The target is aminoglycoside 6'-N-acetyltransferase I from Actinomycetes.

Target sequence: MANRLGKFVIRRARAEDLDALHAMQDAAGHPRWGGDALQSSGHRVVQVALLGGALVGAGKTHLHREPDGPAPAGHYLGGVVVHPRFRRQGVGAGLTLARLDWIWERAESAYYFTNERNTASLRMHSRLGFAEIARRPSFHGVPADDPLSQLVLFRAAR

Starting minibinder: MKPAFLIVVNDNVLFLFKRKSDDEFKVFVYTDSKDRKEMGREIARKLREAGYDVELEEGGDFYPL

Backbone model:
């Protein structure tokens, strides 16, 4: 019998989630998203994860309409945050898979970039089917955190 | 044509997504089956026999999960 690591709900964020989202972001030491950041549209989705009714994670996408060198125009995984007391239950990966499900209705590729030194994120996304396609000091106006490092750009195909 | 169930399996974990509506999932995560791919295939088979639309994503030459 397999052990259940986690059981939670993922749904589209609602305006009513804002206070709970901010509390979760504060607990994680993450900057608060603005109020309009909770609005999904045809161009992006914002999702929350709920465990026993409590908001324990959130993730969003970004649409970049223009390429930036080797970084294509298209749908990108934007941000994901998980309450520190609810990590290791699959919430982060679940939010990533749910955002990919949303993207696959709209595109054949999904993109993601992070600093080359963020080995945990690199490993997680590699396990989710993302493959490296470029490295550069910046993509879409976002610089690497360390002037001696690069961002790594990943692509997953539908 | 959104599947009613999405099953995603890698070397370390099995995710079972039950779609409750277009934008809502109940998610189950399992980590300790020695035969996770076979578990995913069996769940998919049983759900398909019950008439559900099921998508199963397995690992391969890539690390897809």
């Amino acid at each position: 019998m397999a052990n259940r690591l986690g059981k939670f709900v993922i749904r589209r964020a609602r305006a009513e989630d804002l206070d709970a989202l901010h509390a979760m972001q504060d607990a994680a030491g993450h900057p608060r998203w603005g109020g309009d950041a909770l609005q999904s549209s045809g161009h992006r989705v914002v999702q929350v994860a709920l465990l026993g009714g409590a908001l324990v994670g959130a993730g969003k996408t970004h649409l970049h309409r223009e390429p930036d060198g080797p970084a294509p125009a298209g749908h990108y995984l934007g941000g994901v945050v998980v309450h520190p007391r609810f990590r290791r239950q699959g919430v982060g990966a679940g939010l990533t898979l749910a955002r990919l499900d949303w993207i696959w209705e709209r595109a054949e590729s999904a993109y993601y970039f992070t600093n080359e030194r963020n080995t945990a994120s690199l490993r997680m996304h590699s396990r989710l089917g993302f493959a490296e396609i470029a490295r550069r000091p910046s993509f879409h106006g976002v610089p690497a955190d360390d002037p001696l490092s690069q961002l790594v750009l990943f692509r997953a195909a539908r | 044509m959104k599947p009613a169930f999405l099953i995603v399996v890698n070397d370390n974990v099995l995710f079972l997504f039950k779609r409750k509506s277009d934008d809502e999932f109940k998610v189950f995560v399992y980590t300790d089956s020695k035969d996770r791919k076979e578990m995913g295939r069996e769940i998919a088979r049983k759900l398909r026999e019950a008439g559900y639309d099921v998508e199963l994503e397995e690992g391969g030459d890539f690390y897809p999960l």

Every structure and binding change here is computed rather than measured, and reflects how a predictive model judges each variant's interface.

## Mutant 1: N10->L

Problem: The binder's N10 sits in a loop and makes no consistent contact with the target. What does N10->L do?

Solution: The modelled interface improves, and this mutant becomes the current lead. L10 rests against target L128. Replacing a polar amide with leucine probably lets the two hydrophobic side chains shield each other from water.

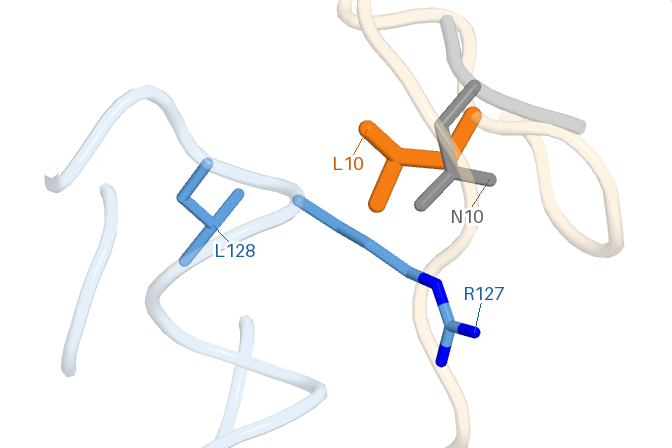
N10->L beside target R127 and L128, with the old side chain in gray, the new one in orange and target residues in blue. These views use one predicted model apiece and draw its polar contacts as dashes; a bond that most other predictions lack is treated as absent in the text.

## Mutant 2: G59->F

Problem: G59, in the binder's fourth strand, only grazes target R127. What happens when G59->F gives it an aromatic ring?

Solution: Predicted binding is about the same, so the current lead stays. F59 reaches target L128, while binder F15 loses contact with target G94. An added hydrophobic contact need not bring a net gain.

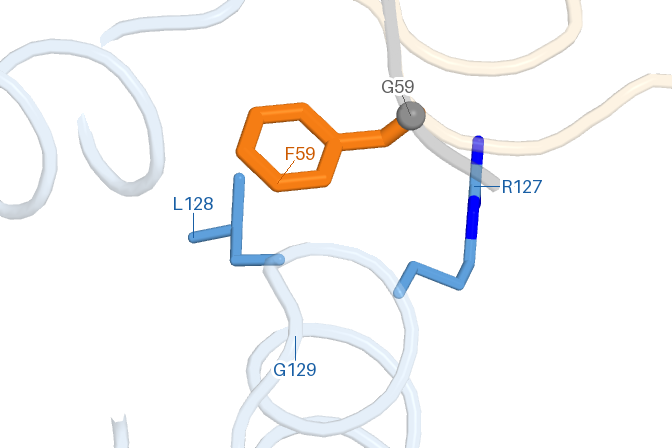
G59->F with target R127, L128 and G129.

## Mutant 3: F17->H, D32->Q, F62->Y

Problem: Binder F17, in the second strand, lies against target G94 and L97. In the binder's loops, D32 touches target N3, and F62 touches target M124 and R127. How do F17->H, D32->Q and F62->Y fare together?

Solution: The modelled interface deteriorates sharply. H17 keeps only target L97, Y62 keeps only R127, and Q32 moves to A2. Making two packing rings more polar may be costly, but the three effects cannot be separated.

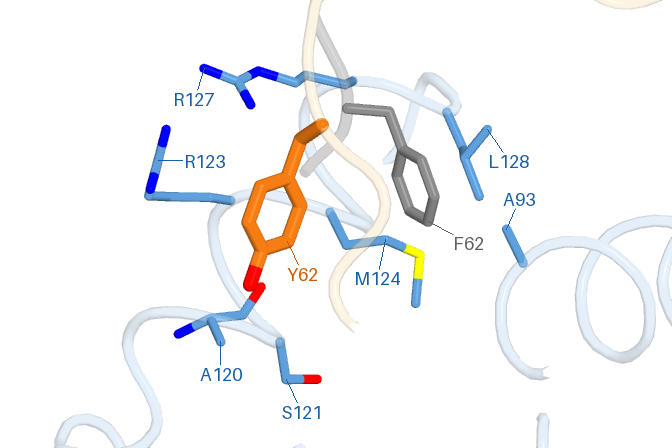
F62->Y among target residues including M124, R127 and L128.

## Mutant 4: F62->E

Problem: The binder's F62 leans on target M124 and R127. What follows from F62->E, which puts a negative charge in this loop?

Solution: The substitution is predicted to destabilize the complex. E62 finds no lasting partner, not even the arginine. Binder Y30 and Y63 pick up target A2 and G129 respectively, while F15 loses target G94. The missing aromatic packing plausibly outweighs those gains in this background.

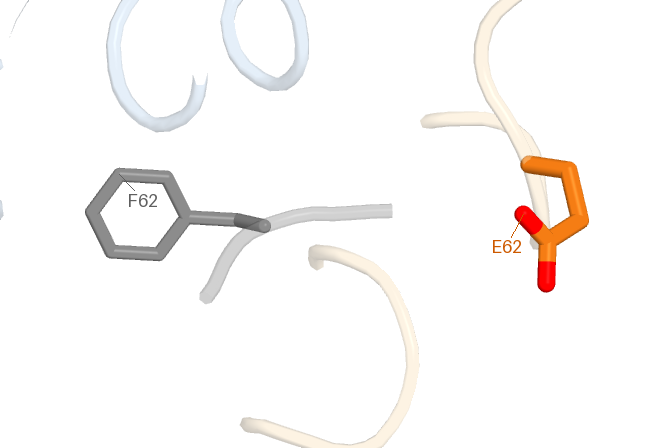
F62->E, with the earlier binder overlaid on the mutant's pose.

## Mutant 5: V27->A, F62->S, L65->I

Problem: V27, in the binder's third strand, pairs its backbone with target F8 and nestles against F8 and I10. Loop residue F62 meets target M124 and R127, and L65 shares a backbone hydrogen bond with target R88. What do V27->A, F62->S and L65->I do?

Solution: They are predicted to destabilize the complex severely, and the binder can no longer be placed reliably. Shrinking two hydrophobic side chains may remove too much packing, although no single substitution can be blamed.

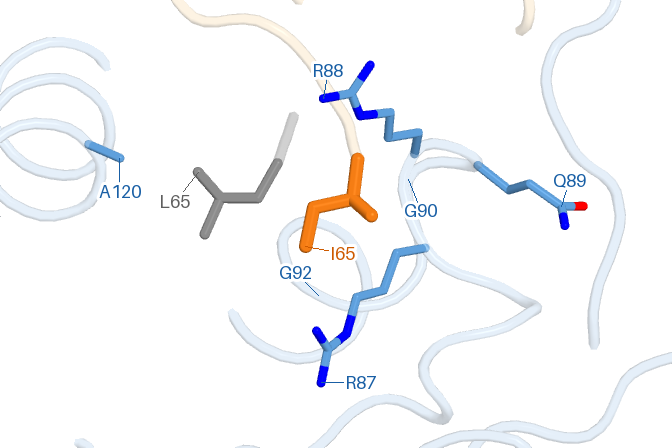
L65->I overlaid on the current lead's pose, near target R87, R88 and Q89.

## Mutant 6: V27->I, M39->I, Y63->E

Problem: Binder V27 contacts target F8 and I10, M39 in the binder's helix touches target A2, and loop residue Y63 has no regular partner. What comes of V27->I, M39->I and Y63->E?

Solution: The modelled interface deteriorates. I27 preserves valine's contacts, I39 lets go of target A2, and E63 stays unengaged. Elsewhere, binder D11 gains a salt bridge to target R127, Y30 reaches target A2, and F15 loses target G94. These mixed changes do not identify a cause.

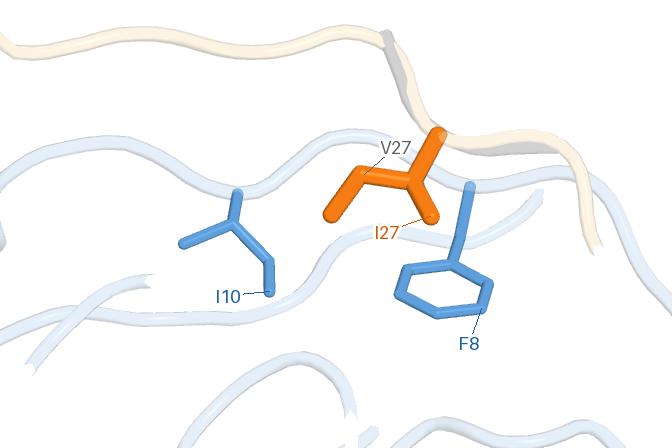
V27->I next to target F8 and I10.

## Mutant 7: V29->H

Problem: V29, in the binder's third strand, forms backbone hydrogen bonds with target L5 and G6, and fits against both of them and F8. How does the site respond to V29->H?

Solution: The modelled interface deteriorates badly. H29 retains those contacts and even hydrogen-bonds to the backbone of target Q89. However, binder T31 loses its backbone bond to target N3, and F15 loses target G94. A larger, more polar ring probably fits poorly here and disturbs the neighboring backbone pairing.

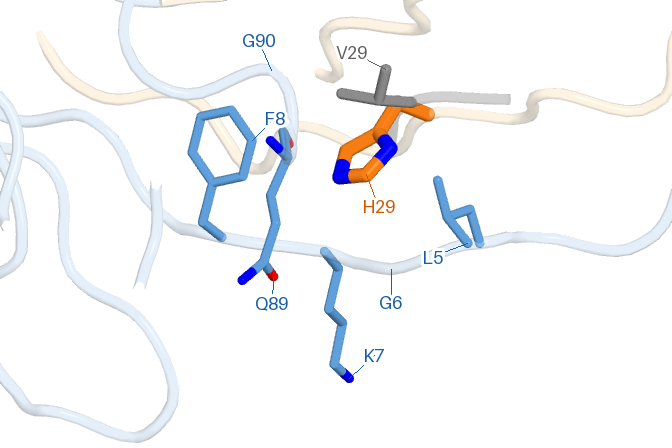
V29->H with target L5, G6, F8 and Q89.

## Mutant 8: F17->W

Problem: The binder's F17 sits against G94 and L97 on a target helix. What is the effect of enlarging its ring with F17->W?

Solution: A large destabilization of the complex is predicted. W17 touches target L97 and A98, and binder Y30 gains target N3, but neither W17 nor F15 now meets target G94. Glycine lets a flat ring come close to a helix, and the bulkier tryptophan may spoil that approach.

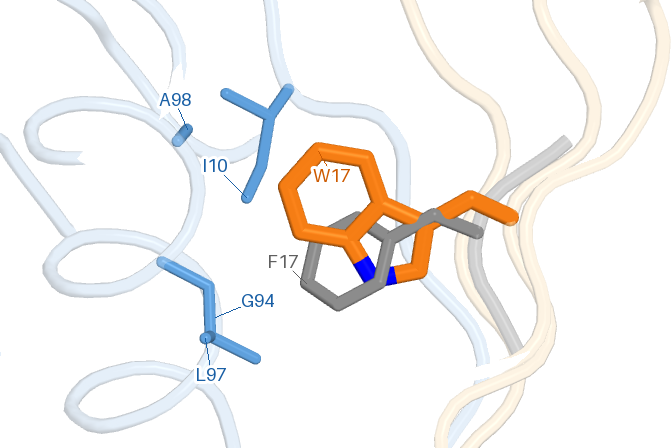
F17->W with target I10, G94, L97 and A98.

## Mutant 9: P64->K

Problem: P64, in the binder's terminal loop, just brushes target R88. What does P64->K change?

Solution: It is predicted to destabilize the complex greatly, leaving no dependable binding arrangement. So slight a contact does not explain the result. Proline may hold the tail in shape, or lysine may be repelled by the target arginine.

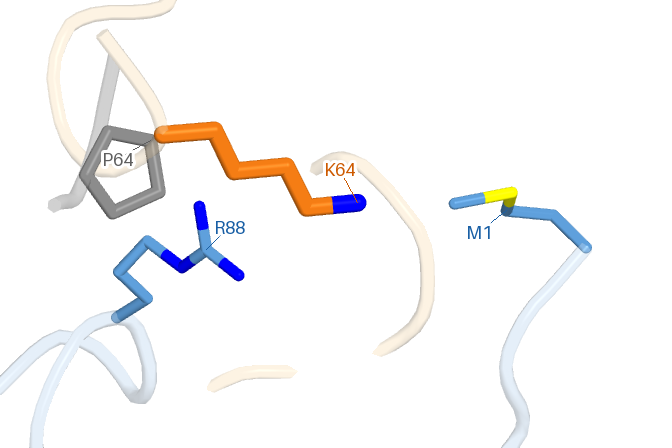
P64->K with target M1 and R88.

## Mutant 10: D61->E

Problem: The binder's loop residue D61 forms a salt bridge with target R127. What happens when D61->E lengthens it by one carbon?

Solution: The modelled interface holds about level, and the substitution is not kept. E61 has no persistent target contact, which suggests that this particular salt bridge contributes little.

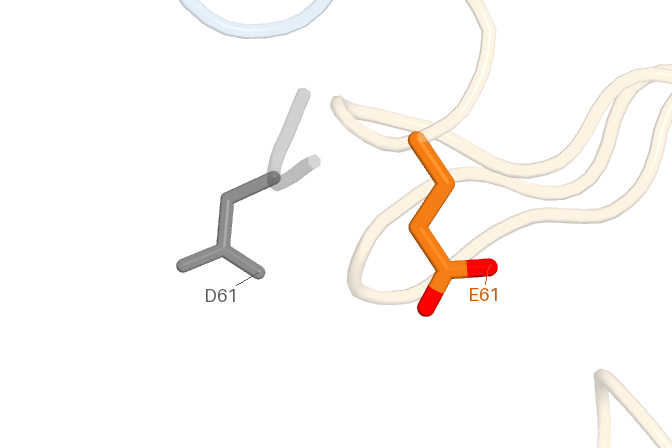
D61->E, with the earlier binder superimposed on the mutant's pose.

## Mutant 11: F15->I, V27->Q, V29->W

Problem: F15, in the binder's second strand, covers target G90, A93, G94 and L97. Binder V27 and V29 line up along target L5, G6, F8 and I10. How does the combination F15->I, V27->Q and V29->W behave?

Solution: The modelled interface deteriorates drastically, with no trustworthy placement of the binder. Removing a ring, adding a polar amide and inserting a bulky side chain could each upset the hydrophobic fit, but their shares are unknown.

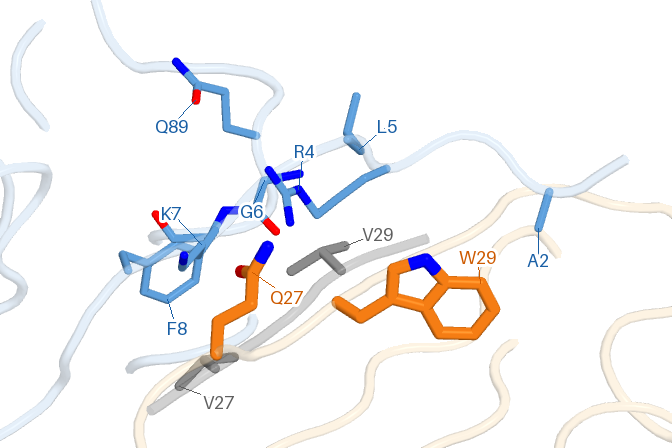
V27->Q and V29->W overlaid on the current lead's pose, near target L5, G6, K7 and F8.

## Mutant 12: D23->L

Problem: D23, in the loop before the binder's third strand, holds target R12 through a backbone hydrogen bond and a salt bridge. What does D23->L do?

Solution: The change is predicted to destabilize the complex strongly, and the binder's position becomes uncertain. Leucine cannot complement arginine's charge, so a likely anchor at this end of the strand is gone. Aspartate may also suit the turn better.

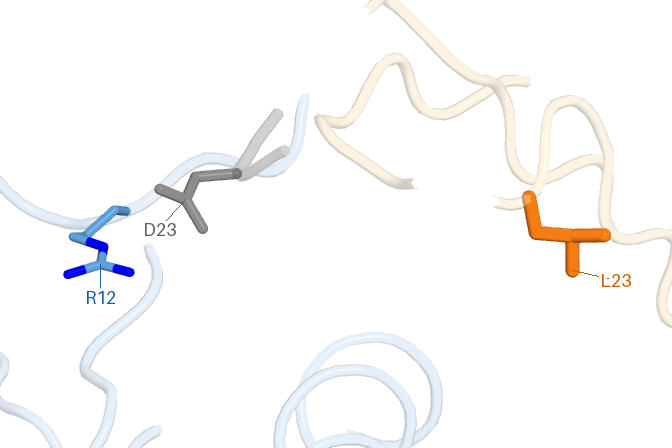
D23->L overlaid on the current lead's pose, beside target R12.

## Mutant 13: E24->S

Problem: E24, in the binder's third strand, lies against target V9 and R11. What follows from shortening it with E24->S?

Solution: The modelled interface deteriorates. S24 makes no stable contact, and the binder adopts a different pose. Glutamate's length, and perhaps its charge near target R11, may help to align the strand.

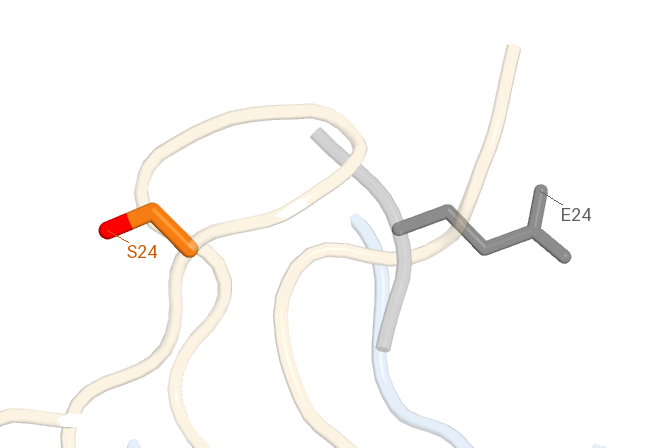
E24->S, with the earlier binder overlaid on the mutant's pose.

## Mutant 14: T31->S, G59->F, F62->E

Problem: The binder's loop residue T31 shares a backbone bond with target N3 and touches target L5. G59 skims target R127, while F62 contacts target M124 and R127. What do T31->S, G59->F and F62->E do together?

Solution: The trio is predicted to stabilize the complex, and joins N10->L in the current lead. S31 keeps threonine's contacts, F59 settles on target L128 and G129, and E62 has no regular partner. Binder D11 gains a salt bridge to target R127.

Alone, G59->F is neutral and F62->E unfavorable. Perhaps the ring at 59 becomes useful once the ring at 62 is gone, but T31->S is never tested separately, so the credit belongs to the combination.

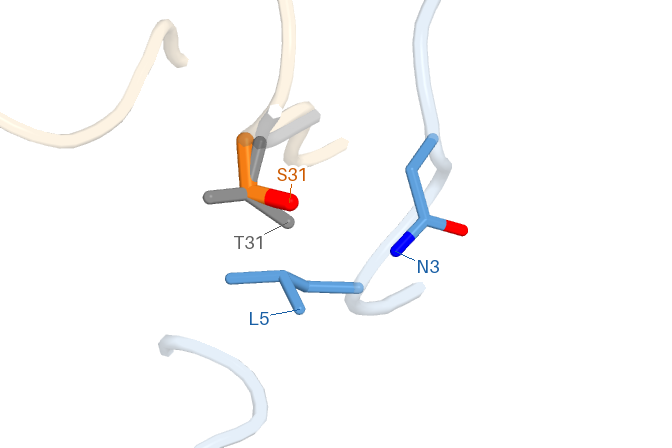
T31->S with target N3 and L5.

## Mutant 15: F15->S

Problem: The binder's F15 spans target G90, A93, G94 and L97. How does the current lead respond to F15->S?

Solution: The modelled interface deteriorates steeply, and no convincing bound arrangement emerges. Small, polar serine probably cannot cover the shallow surface that the target's glycines and alanine offer to a ring.

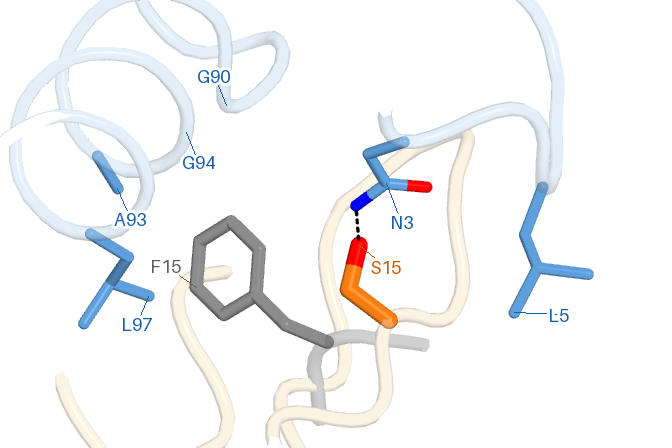
F15->S with target residues including G90, A93, G94 and L97.

## Mutant 16: G60->P

Problem: G60 lies in a binder loop without a consistent target contact. What happens when G60->P restricts its backbone?

Solution: Predicted binding is essentially unchanged, and the current lead keeps glycine. P60 does not engage the target either, and the loop appears to tolerate the added rigidity.

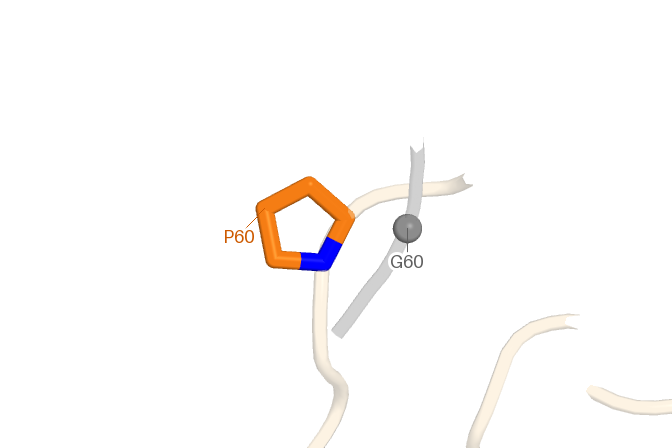
G60->P in the binder.

## Mutant 17: F17->Y

Problem: Binder F17 still rests on target G94 and L97. What does adding a hydroxyl through F17->Y do?

Solution: It is predicted to destabilize the complex. Y17 keeps target L97 but exchanges packing against G94 for a hydrogen bond to its backbone. That bond may not repay the cost of taking the hydroxyl out of water. Together with the tryptophan result, this suggests a site closely matched to phenylalanine.

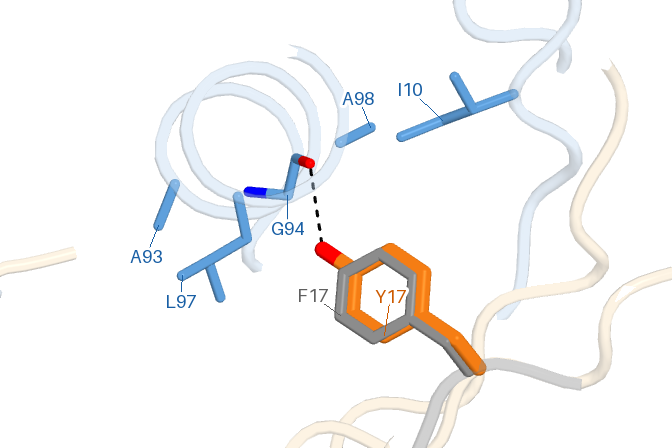
F17->Y with target residues including G94, L97 and A98.

## Mutant 18: K26->E, Y30->F, G60->P

Problem: In the binder's third strand, K26 lightly contacts target F8 and Y30 leans on target R4, while loop residue G60 has no partner. What results from K26->E, Y30->F and G60->P?

Solution: The modelled interface is neither clearly better nor worse, so the current lead stands. E26 forms a salt bridge with target K7, F30 keeps target R4, P60 stays free, and binder L10 gains target R127. Losses may offset this: binder D23's backbone bond to target R12, F15's contact with target G94, and V29's packing against target G6.

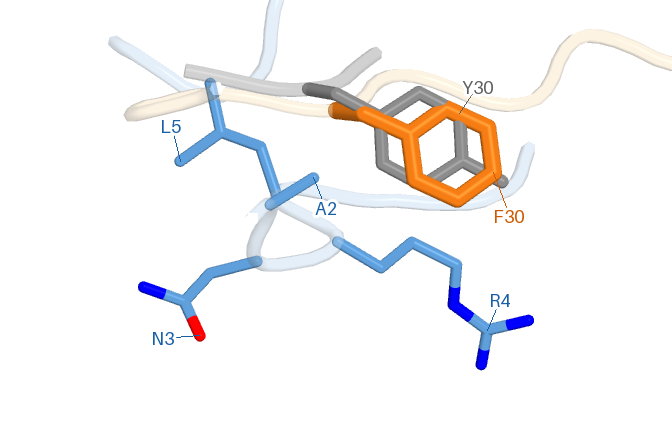
Y30->F with target A2, N3, R4 and L5.

## Mutant 19: D11->N

Problem: The binder's loop residue D11 makes a salt bridge with target R127. What happens when D11->N keeps its shape but removes its charge?

Solution: The modelled interface deteriorates greatly. The binder shifts, leaving N11 only glancing off target N3 and R4. Binder F15 and F25 lose target G94 and D101 respectively, and V29 loses its backbone bond to target L5. The charge pair probably helps to orient this version of the binder.

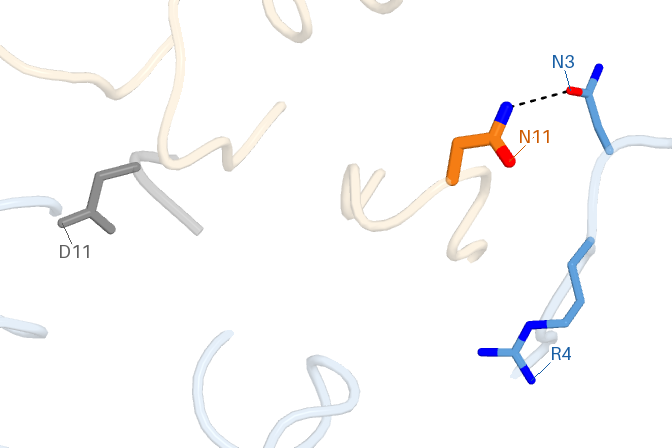
D11->N near target N3 and R4, with the earlier binder overlaid on the mutant's pose.

## The final design

Mutant 14 is the best design overall, carrying N10->L, T31->S, G59->F and F62->E. Its modelled interface improves on the starting one and is predicted with confidence.

Final sequence: MKPAFLIVVLDNVLFLFKRKSDDEFKVFVYSDSKDRKEMGREIARKLREAGYDVELEEFGDEYPL

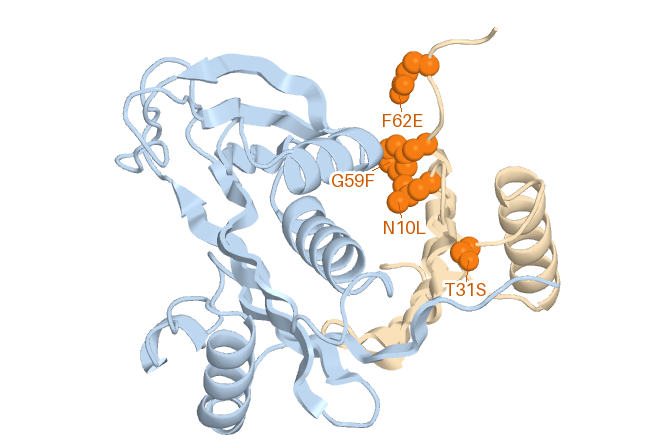
The final complex, with the target in pale blue, the binder in pale orange and side chains that differ from the start as orange spheres.

## What this target wants

The predictions favor a binder strand running alongside the target's N-terminal segment, with backbone hydrogen bonds from binder positions 23, 25, 27, 29 and 31. Compact, hydrophobic valines suit 27 and 29. At one end, acidic D23 and E24 meet target R12 and R11.

Against the target surface from G90 to A98, they favor phenylalanines at binder positions 15, 17 and 25, flanked by a salt bridge from R19 to target D101. Around target R127 and L128, they favor leucine at binder position 10 and aspartate at 11. F59 and E62 are favored only as a set with S31.

The changes to avoid, by these predictions, are shrinking binder F15 or E24, adding bulk or polarity at 17 or 29, neutralizing D11 or D23, and replacing P64 with lysine. A new hydrogen bond or salt bridge is not enough to improve predicted binding, and has to be weighed against the packing and backbone pairing lost along the way.